# Shaping an antibody Fv against an Ancylobacter DUF6894 protein

A lone tryptophan marks this site on a DUF6894 family protein from Ancylobacter. It sits on a strand leading into an acidic loop, with another strand and a helix nearby.

Target sequence: MPIYSFKWSGEELPTEVDLPDEHAAWSEAVMTLGQMLRELDGSFPTEGELEMEVQSETGATVGWISVKTGKGRPPSTHQE

Starting Fv: VH: EVQLQESGPSLVKPSQTLSLTCSVTGDSGSYRYWSWIRKFPGNKLEYMGYIDGSGNPRYHPSLKSRISITRDTSKNQHYLQLSSVTTEDTATYYCANISLDYWGEGTLVTVSA VL: DIVLTQSPATLSVTPGDSVSLSCRASQSVEFFLHWYQQKSHESPRLLIKYAKRRESGIPSRFSGSGSGTDFTLSINSVETEDFGMYFCQQTFQFPVTFGGGTKLEIK

Here is the predicted structure of the unmutated complex.
Amino acid sequence: MPIYSFKWSGEELPTEVDLPDEHAAWSEAVMTLGQMLRELDGSFPTEGELEMEVQSETGATVGWISVKTGKGRPPSTHQE
Amino acid sequence: EVQLQESGPSLVKPSQTLSLTCSVTGDSGSYRYWSWIRKFPGNKLEYMGYIDGSGNPRYHPSLKSRISITRDTSKNQHYLQLSSVTTEDTATYYCANISLDYWGEGTLVTVSA
Amino acid sequence: DIVLTQSPATLSVTPGDSVSLSCRASQSVEFFLHWYQQKSHESPRLLIKYAKRRESGIPSRFSGSGSGTDFTLSINSVETEDFGMYFCQQTFQFPVTFGGGTKLEIK
């Protein structure tokens, strides 16, 4: 079973988990982030950033999730 | 299931080098990072360091001058060396994965004249 | 180094009692705090990851709470198999550190 590595930008060590594929690894990352935000019960800073990176067992980046908060209007980004 | 087992001498004399092997069995040792931890008499745990998949180690600052962690991926083994030991290095030594959810059985190493 | 202070050092209880074990960090570790159980002559066993996330196979009587500097491991209705040492551990800052442990023993 493949190993996936999960690393929070604030955490010094990664977590390694046996998961069947990249879809499962991505789902685990999304679920973990959602759970963390729920457990903070609204105490995440009004200006802050938290990132989790997911890597495959070869070290290739599967993906990342970033949560960023800020005061005032969010920066404009032209998407389409 | 991944299994880890420590091996090496149980008695080491002061000033010598403590050398331990961690053997990984089960899922072919697919984990990328490997850790060493020790437990002193009195139940104090110390995270000694790790080695990553590329063979690059990182060590506890207090041990940095005396510790070496290496690996042999063809044998699914990784190694701990701790030089210039004293009686204060007497402990049970464990290998583990980086997440610390798989641990070896531990091996007691006594440093005594 | 981040110091983790566990209290009490020893907790004597009767099976069926509910207990709480404290871990206090010298500075914030956010949610990067984990709990381990170690029974006599066994290796440590991960119970709780990231303060509140119970590991697979861990009984629901174990729960974690807290964030930042103050953390609690709760055991609802202690069973005879629960006696042993409990350690907290932080992965927020290197070196990774453990608490001094709480011994849960039969009264």

Binder residues carry H: or L: for the heavy or light chain, each numbered sequentially; unprefixed residues belong to the target. Every structure and outcome here is computed, not measured in an assay.

## 1. H:Tyr31, H:Tyr50 and L:Tyr50

This variant puts lysine in place of H:Tyr31, isoleucine in place of H:Tyr50 and leucine in place of L:Tyr50. H:Tyr31 grazes Glu16, H:Tyr50 rests on Leu13, and L:Tyr50 packs against Trp8 and Glu11 while hydrogen-bonding to Glu11 and Thr15.

With these installed, the Fv is predicted to be an inferior binder. No reliable pose emerges. Leucine cannot make L:Tyr50's hydrogen bonds, which may contribute.

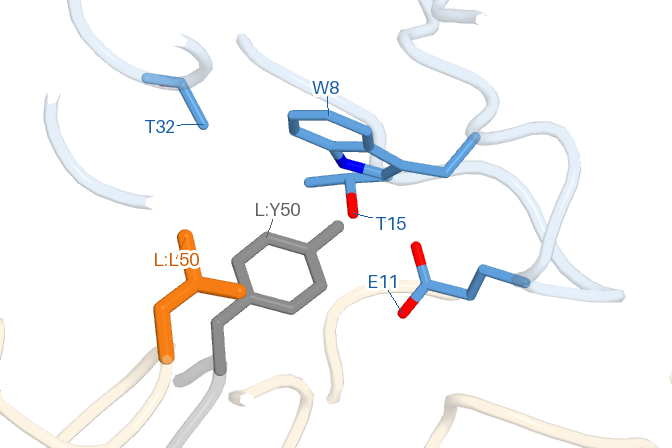
Leucine in place of L:Tyr50 near Trp8, Glu11 and Thr15, with the old side chain gray, the new one orange and the target blue. Only one of the repeated predictions is pictured each time, with dashes for its possible hydrogen bonds; a bond that most other predictions lack is treated as absent in the text.

## 2. H:Arg32, L:Phe31 and L:Phe32

Glutamine replaces H:Arg32, which lies against Glu16. In CDR-L1, methionine replaces L:Phe31, which meets Trp8 and Met36, and leucine replaces L:Phe32, which covers Trp8, Gly10 and Glu11.

Predicted binding is severely impaired, and the placement of the Fv is uncertain. Stripping aromatic rings from around Trp8 is a plausible cause, inseparable here from losing the arginine.

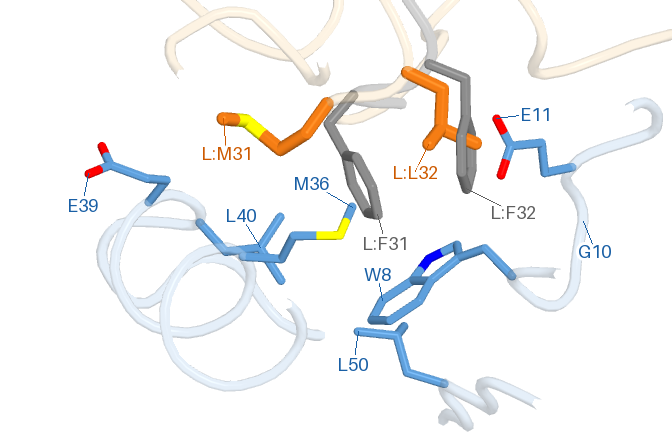
Methionine and leucine in place of L:Phe31 and L:Phe32, near Trp8, Gly10, Glu11 and Met36.

## 3. L:Lys49

Arginine goes in place of L:Lys49, a framework residue just within reach of Thr15.

The computed verdict is neutral. Arginine lies more closely against Thr15, apparently to little effect, and the starting design remains the current lead.

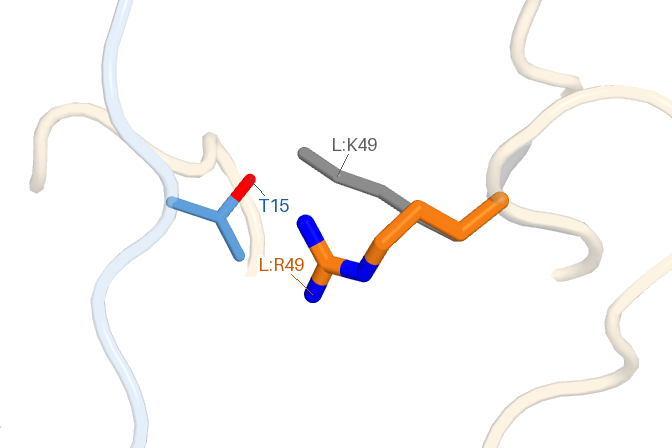
Arginine in place of L:Lys49, beside Thr15.

## 4. H:Tyr50, L:Tyr50 and L:Arg53

Arginine replaces H:Tyr50 over Leu13, and serine replaces L:Tyr50 beside Trp8, Glu11 and Thr15. Glutamate replaces L:Arg53, which forms a salt bridge with Glu28 and a hydrogen bond with Thr32.

The combination appears highly detrimental to predicted binding and yields no trustworthy pose. Each substitution is suspect: a charge lands by a leucine, a ring leaves Trp8, and an acid faces an acidic surface.

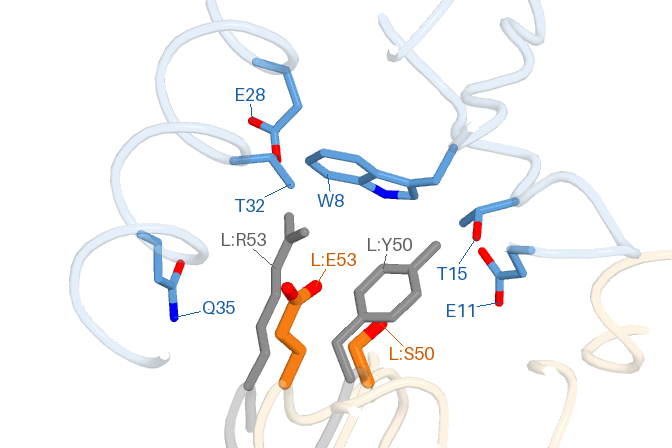
Serine in place of L:Tyr50 and glutamate in place of L:Arg53, near Trp8, Glu11, Glu28 and Thr32.

## 5. H:Ser30

Methionine takes the place of H:Ser30, a CDR-H1 residue with no persistent target contact.

Against the current lead, the computed outcome is flat. Methionine finds no partner either, and although H:Tyr33 loses its packing against Glu16, that seems to cost little.

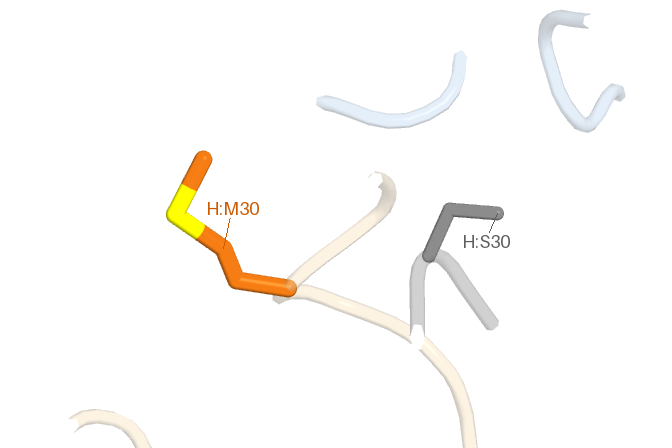
Methionine in place of H:Ser30, with the old binder overlaid on the new pose and no target residue close enough to draw.

## 6. L:Phe92

In CDR-L3, serine goes in place of L:Phe92, whose ring lies against Gly10.

Taken on its own, this substitution strongly favors predicted binding, and the variant becomes the current lead. Serine only brushes Gly10, Glu11 and Glu12, but L:Lys49 gains a hydrogen bond to Thr15 and L:Thr91 now packs against Leu13. The likely reading is that the bulky ring kept the target's loop from seating well.

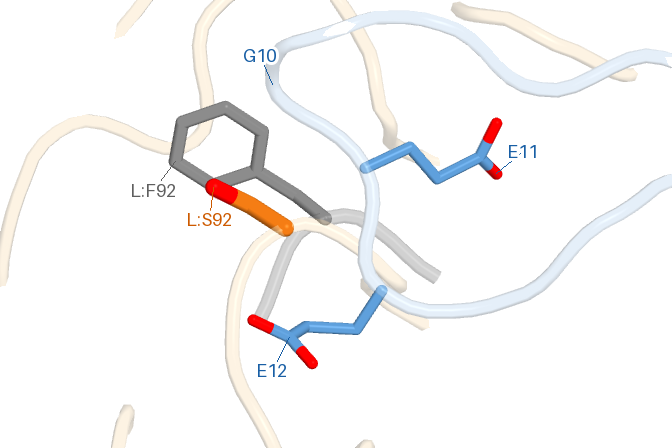
Serine in place of L:Phe92, beside Gly10, Glu11 and Glu12.

## 7. H:Ser30, H:Tyr50 and L:Phe94

Isoleucine replaces H:Ser30, which in the current lead touches Ile3 and hydrogen-bonds to Asp18 and the Met1 backbone. Leucine replaces H:Tyr50 on Leu13, and tyrosine replaces L:Phe94 on Glu12.

This Fv is expected to bind less well. L:Tyr94 reaches both Glu12 and Leu13, and H:Arg32 gains a salt bridge to Glu16. However, H:Ile30 disengages, H:Leu50 scarcely reaches Leu13, and the contacts just gained by L:Lys49 and L:Thr91 disappear. Looser packing around Leu13 may be part of the cost.

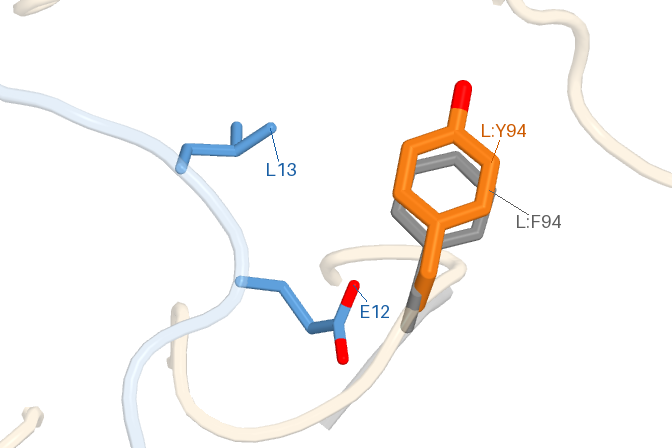
Tyrosine in place of L:Phe94, next to Glu12 and Leu13.

## 8. H:Tyr33

Leucine goes in place of H:Tyr33, which packs against Pro14 and Glu16 and makes a backbone hydrogen bond to Glu16.

Modelled binding is preserved, and the current lead stands. Leucine gives up Pro14 but keeps the Glu16 interactions; a backbone bond needs no particular ring. L:Thr91 slips off Leu13, perhaps offset by H:Arg32 pairing with Glu16.

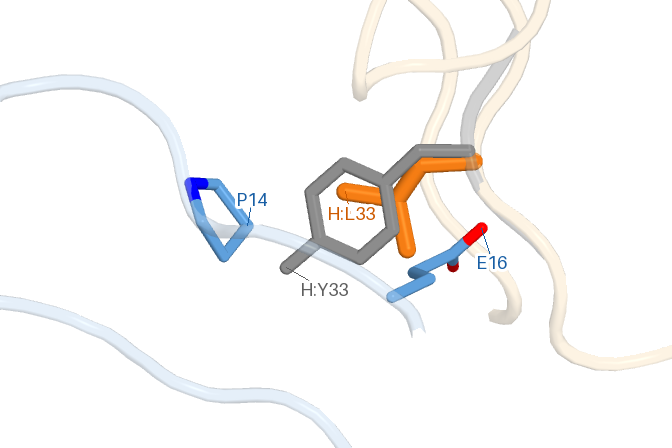
Leucine in place of H:Tyr33, near Pro14 and Glu16.

## 9. H:Tyr31, L:Arg53 and L:Thr91

Glycine replaces H:Tyr31, now lying against Ile3 and Glu16. Phenylalanine replaces L:Arg53, now only skimming Thr32, Gln35 and Glu39. Glycine also replaces L:Thr91, which hydrogen-bonds to Glu11, packs against Glu11 and Leu13, and bonds backbone to backbone with Glu12.

The predicted verdict is a gain, and all three substitutions enter the current lead. L:Phe53 settles on the helix at Gln35, Met36 and Glu39. L:Gly91 keeps the Glu12 backbone bond, while H:Gly31 makes only glancing contact. H:Arg32 forms a salt bridge with Glu16 and H:Tyr47 reaches Leu13, though Glu16 loses H:Tyr33's packing and H:Ser99's hydrogen bond. Covering the helix is an attractive explanation, but no substitution is tested alone.

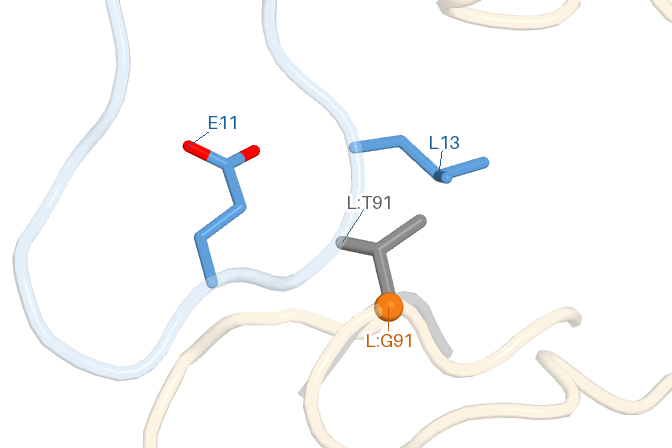
Glycine in place of L:Thr91, near Glu11 and Leu13.

## 10. H:Ser30

Arginine goes in place of H:Ser30, which at this stage just grazes Ile3.

The substitution appears inconsequential for predicted binding and is not kept. Arginine likewise only grazes Ile3 and finds no acidic partner, while H:Asp27 comes near the like-charged Asp18. The position seems peripheral in this pose.

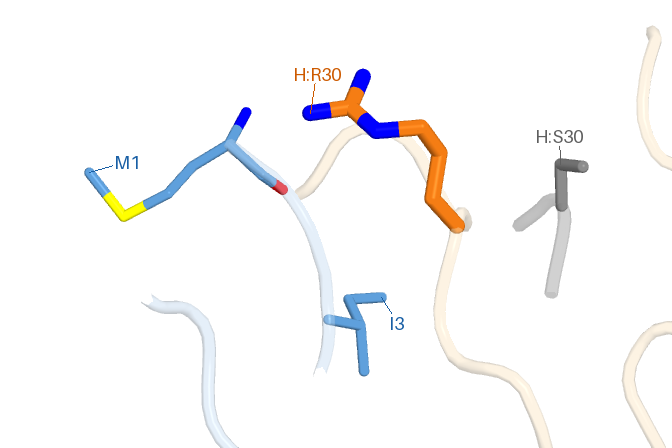
Arginine in place of H:Ser30, near Met1 and Ile3.

## 11. H:Ile98

Methionine replaces H:Ile98, the CDR-H3 residue nestled against Leu13, Pro14 and Glu16.

Relative to the current lead, the computed outcome is negative. Methionine holds Leu13 and Pro14 but loses Glu16, which H:Tyr33 picks up. The compact, branched isoleucine probably fits this stretch better than a longer, flexible chain.

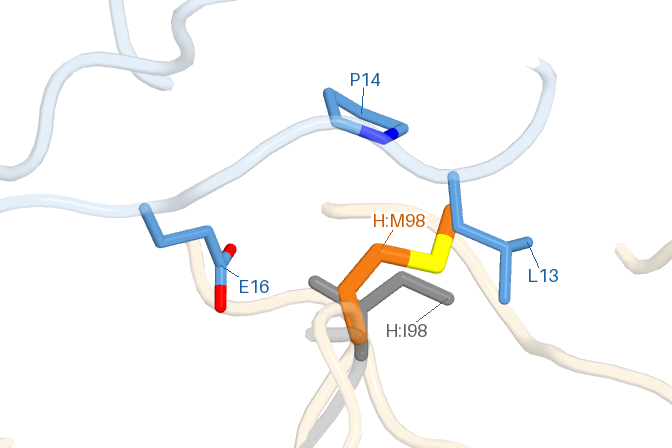
Methionine in place of H:Ile98, beside Leu13, Pro14 and Glu16.

## 12. L:Glu30, L:Tyr50 and L:Phe53

Histidine replaces L:Glu30, at the fringe of Ser9 and Gly10. Alanine replaces L:Tyr50, which packs against Trp8, Glu11 and Met36 and hydrogen-bonds to Glu11. Leucine replaces L:Phe53 on the helix.

Together, these appear to disfavor binding in the model. L:Leu53 keeps the helix contacts, L:His30 makes no lasting contact, and L:Ala50 merely brushes Met36. The missing tyrosine is the likeliest cause, despite new hydrogen bonds from L:His34 to Glu11 and H:Ser99 to the Glu16 backbone.

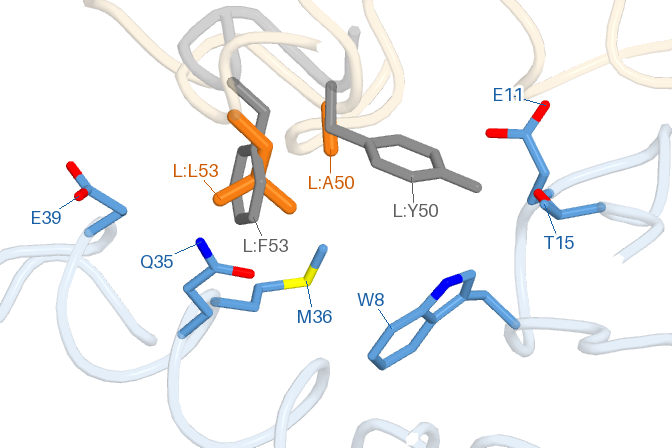
Alanine in place of L:Tyr50 and leucine in place of L:Phe53, near Trp8, Glu11, Gln35, Met36 and Glu39.

## 13. H:Arg32, L:Lys52 and L:Val96

Leucine replaces H:Arg32, which touches Ile3 and forms salt bridges with Glu16 and Asp18. Another leucine replaces L:Lys52, which lies along Glu39 and hydrogen-bonds to its backbone. Alanine replaces L:Val96 on Leu13.

The result is predicted to be a weaker binder. H:Leu32 packs against Ile3, Glu16 and Glu57, with a backbone bond to Glu16, and L:Leu52 meets Glu39 and Leu40. Yet the salt bridges are gone, and L:Ala96 falls short of Leu13. Added nonpolar contact apparently cannot repay these losses.

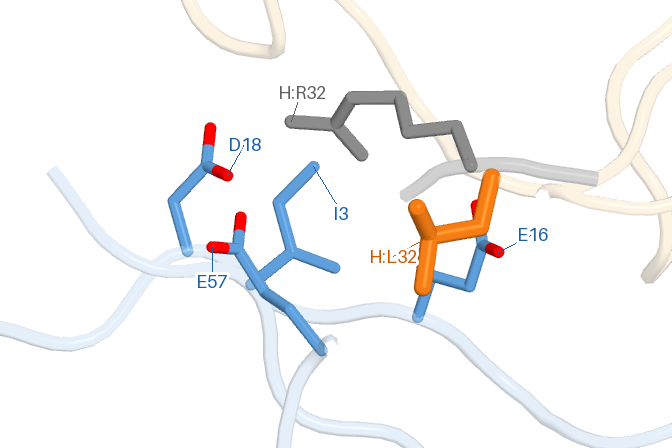
Leucine in place of H:Arg32, among Ile3, Glu16, Asp18 and Glu57.

## 14. H:Ile98, L:Lys49 and L:Phe53

Phenylalanine replaces H:Ile98 against Leu13, Pro14 and Glu16. Glutamine replaces L:Lys49, hydrogen-bonded to Thr15, and histidine replaces L:Phe53 over Gln35, Met36 and Glu39.

Computed binding is sharply impaired. H:Phe98 loses Glu16, as methionine did, and L:Gln49 loses the Thr15 bond. L:His53 hydrogen-bonds to Gln35 and Glu39 but abandons Met36. These losses probably add up, outweighing new bonds from L:Lys52 and L:Ser92 to the target backbone.

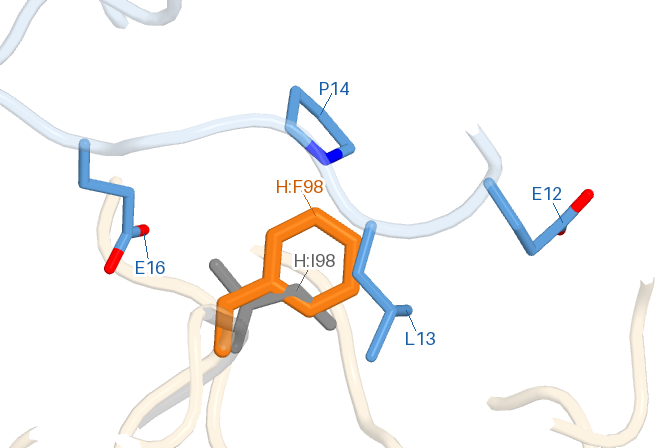
Phenylalanine in place of H:Ile98, near Glu12, Leu13, Pro14 and Glu16.

## 15. H:Arg58

Lysine goes in place of H:Arg58, the CDR-H2 residue forming a salt bridge with Glu12.

The predicted verdict is neutral, so arginine stays. Lysine keeps the salt bridge, suggesting that either positive side chain serves.

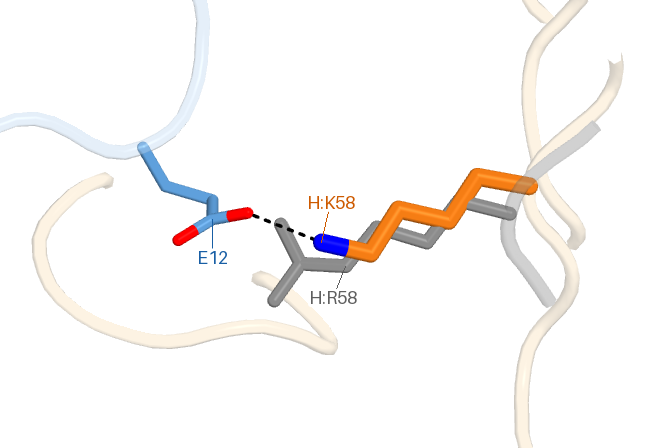
Lysine in place of H:Arg58, beside Glu12.

## What this target asks of a binder

The best design is variant 9, carrying H:Gly31, L:Phe53, L:Gly91 and L:Ser92. It is predicted to bind far better than the start, with moderate confidence in the modelled interface.

Final Fv: VH: EVQLQESGPSLVKPSQTLSLTCSVTGDSGSGRYWSWIRKFPGNKLEYMGYIDGSGNPRYHPSLKSRISITRDTSKNQHYLQLSSVTTEDTATYYCANISLDYWGEGTLVTVSA VL: DIVLTQSPATLSVTPGDSVSLSCRASQSVEFFLHWYQQKSHESPRLLIKYAKFRESGIPSRFSGSGSGTDFTLSINSVETEDFGMYFCQQGSQFPVTFGGGTKLEIK

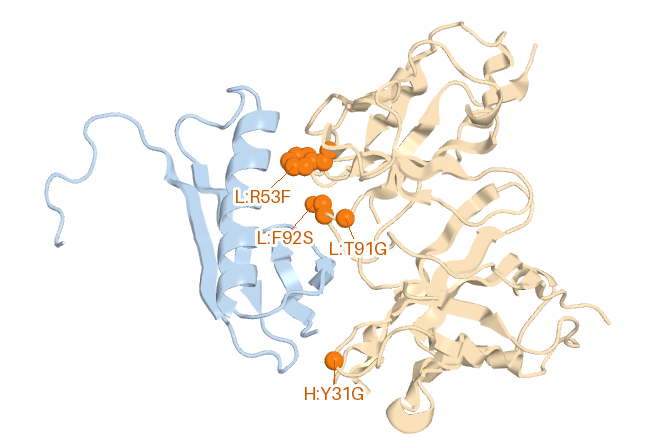
The final complex, with the target pale blue, the binder pale orange and side chains that differ from the start as orange spheres.

The predictions most clearly favor a small residue, serine, at L:92 beside the Gly10 loop, and the branched H:Ile98 against Leu13, Pro14 and Glu16. H:30 and H:33 show some tolerance.

Other preferences rest on combined substitutions and modelled contacts. Trp8 and Glu11 appear to want the aromatic L:Phe32 and L:Tyr50. Leu13 suits a hydrophobic surround of H:Tyr47, H:Tyr50 and L:Val96, and the helix at Met36 suits a nonpolar residue at L:53. Basic side chains complement the rest: H:Arg32 at Glu16 and Asp18, arginine or lysine at H:58 for Glu12, L:Lys52 at Glu39 and L:Lys49 at Thr15.

The predictions argue against bulk at L:92, longer side chains at H:98, removing either Tyr50, and trading the charged partners of this acidic surface for nonpolar ones.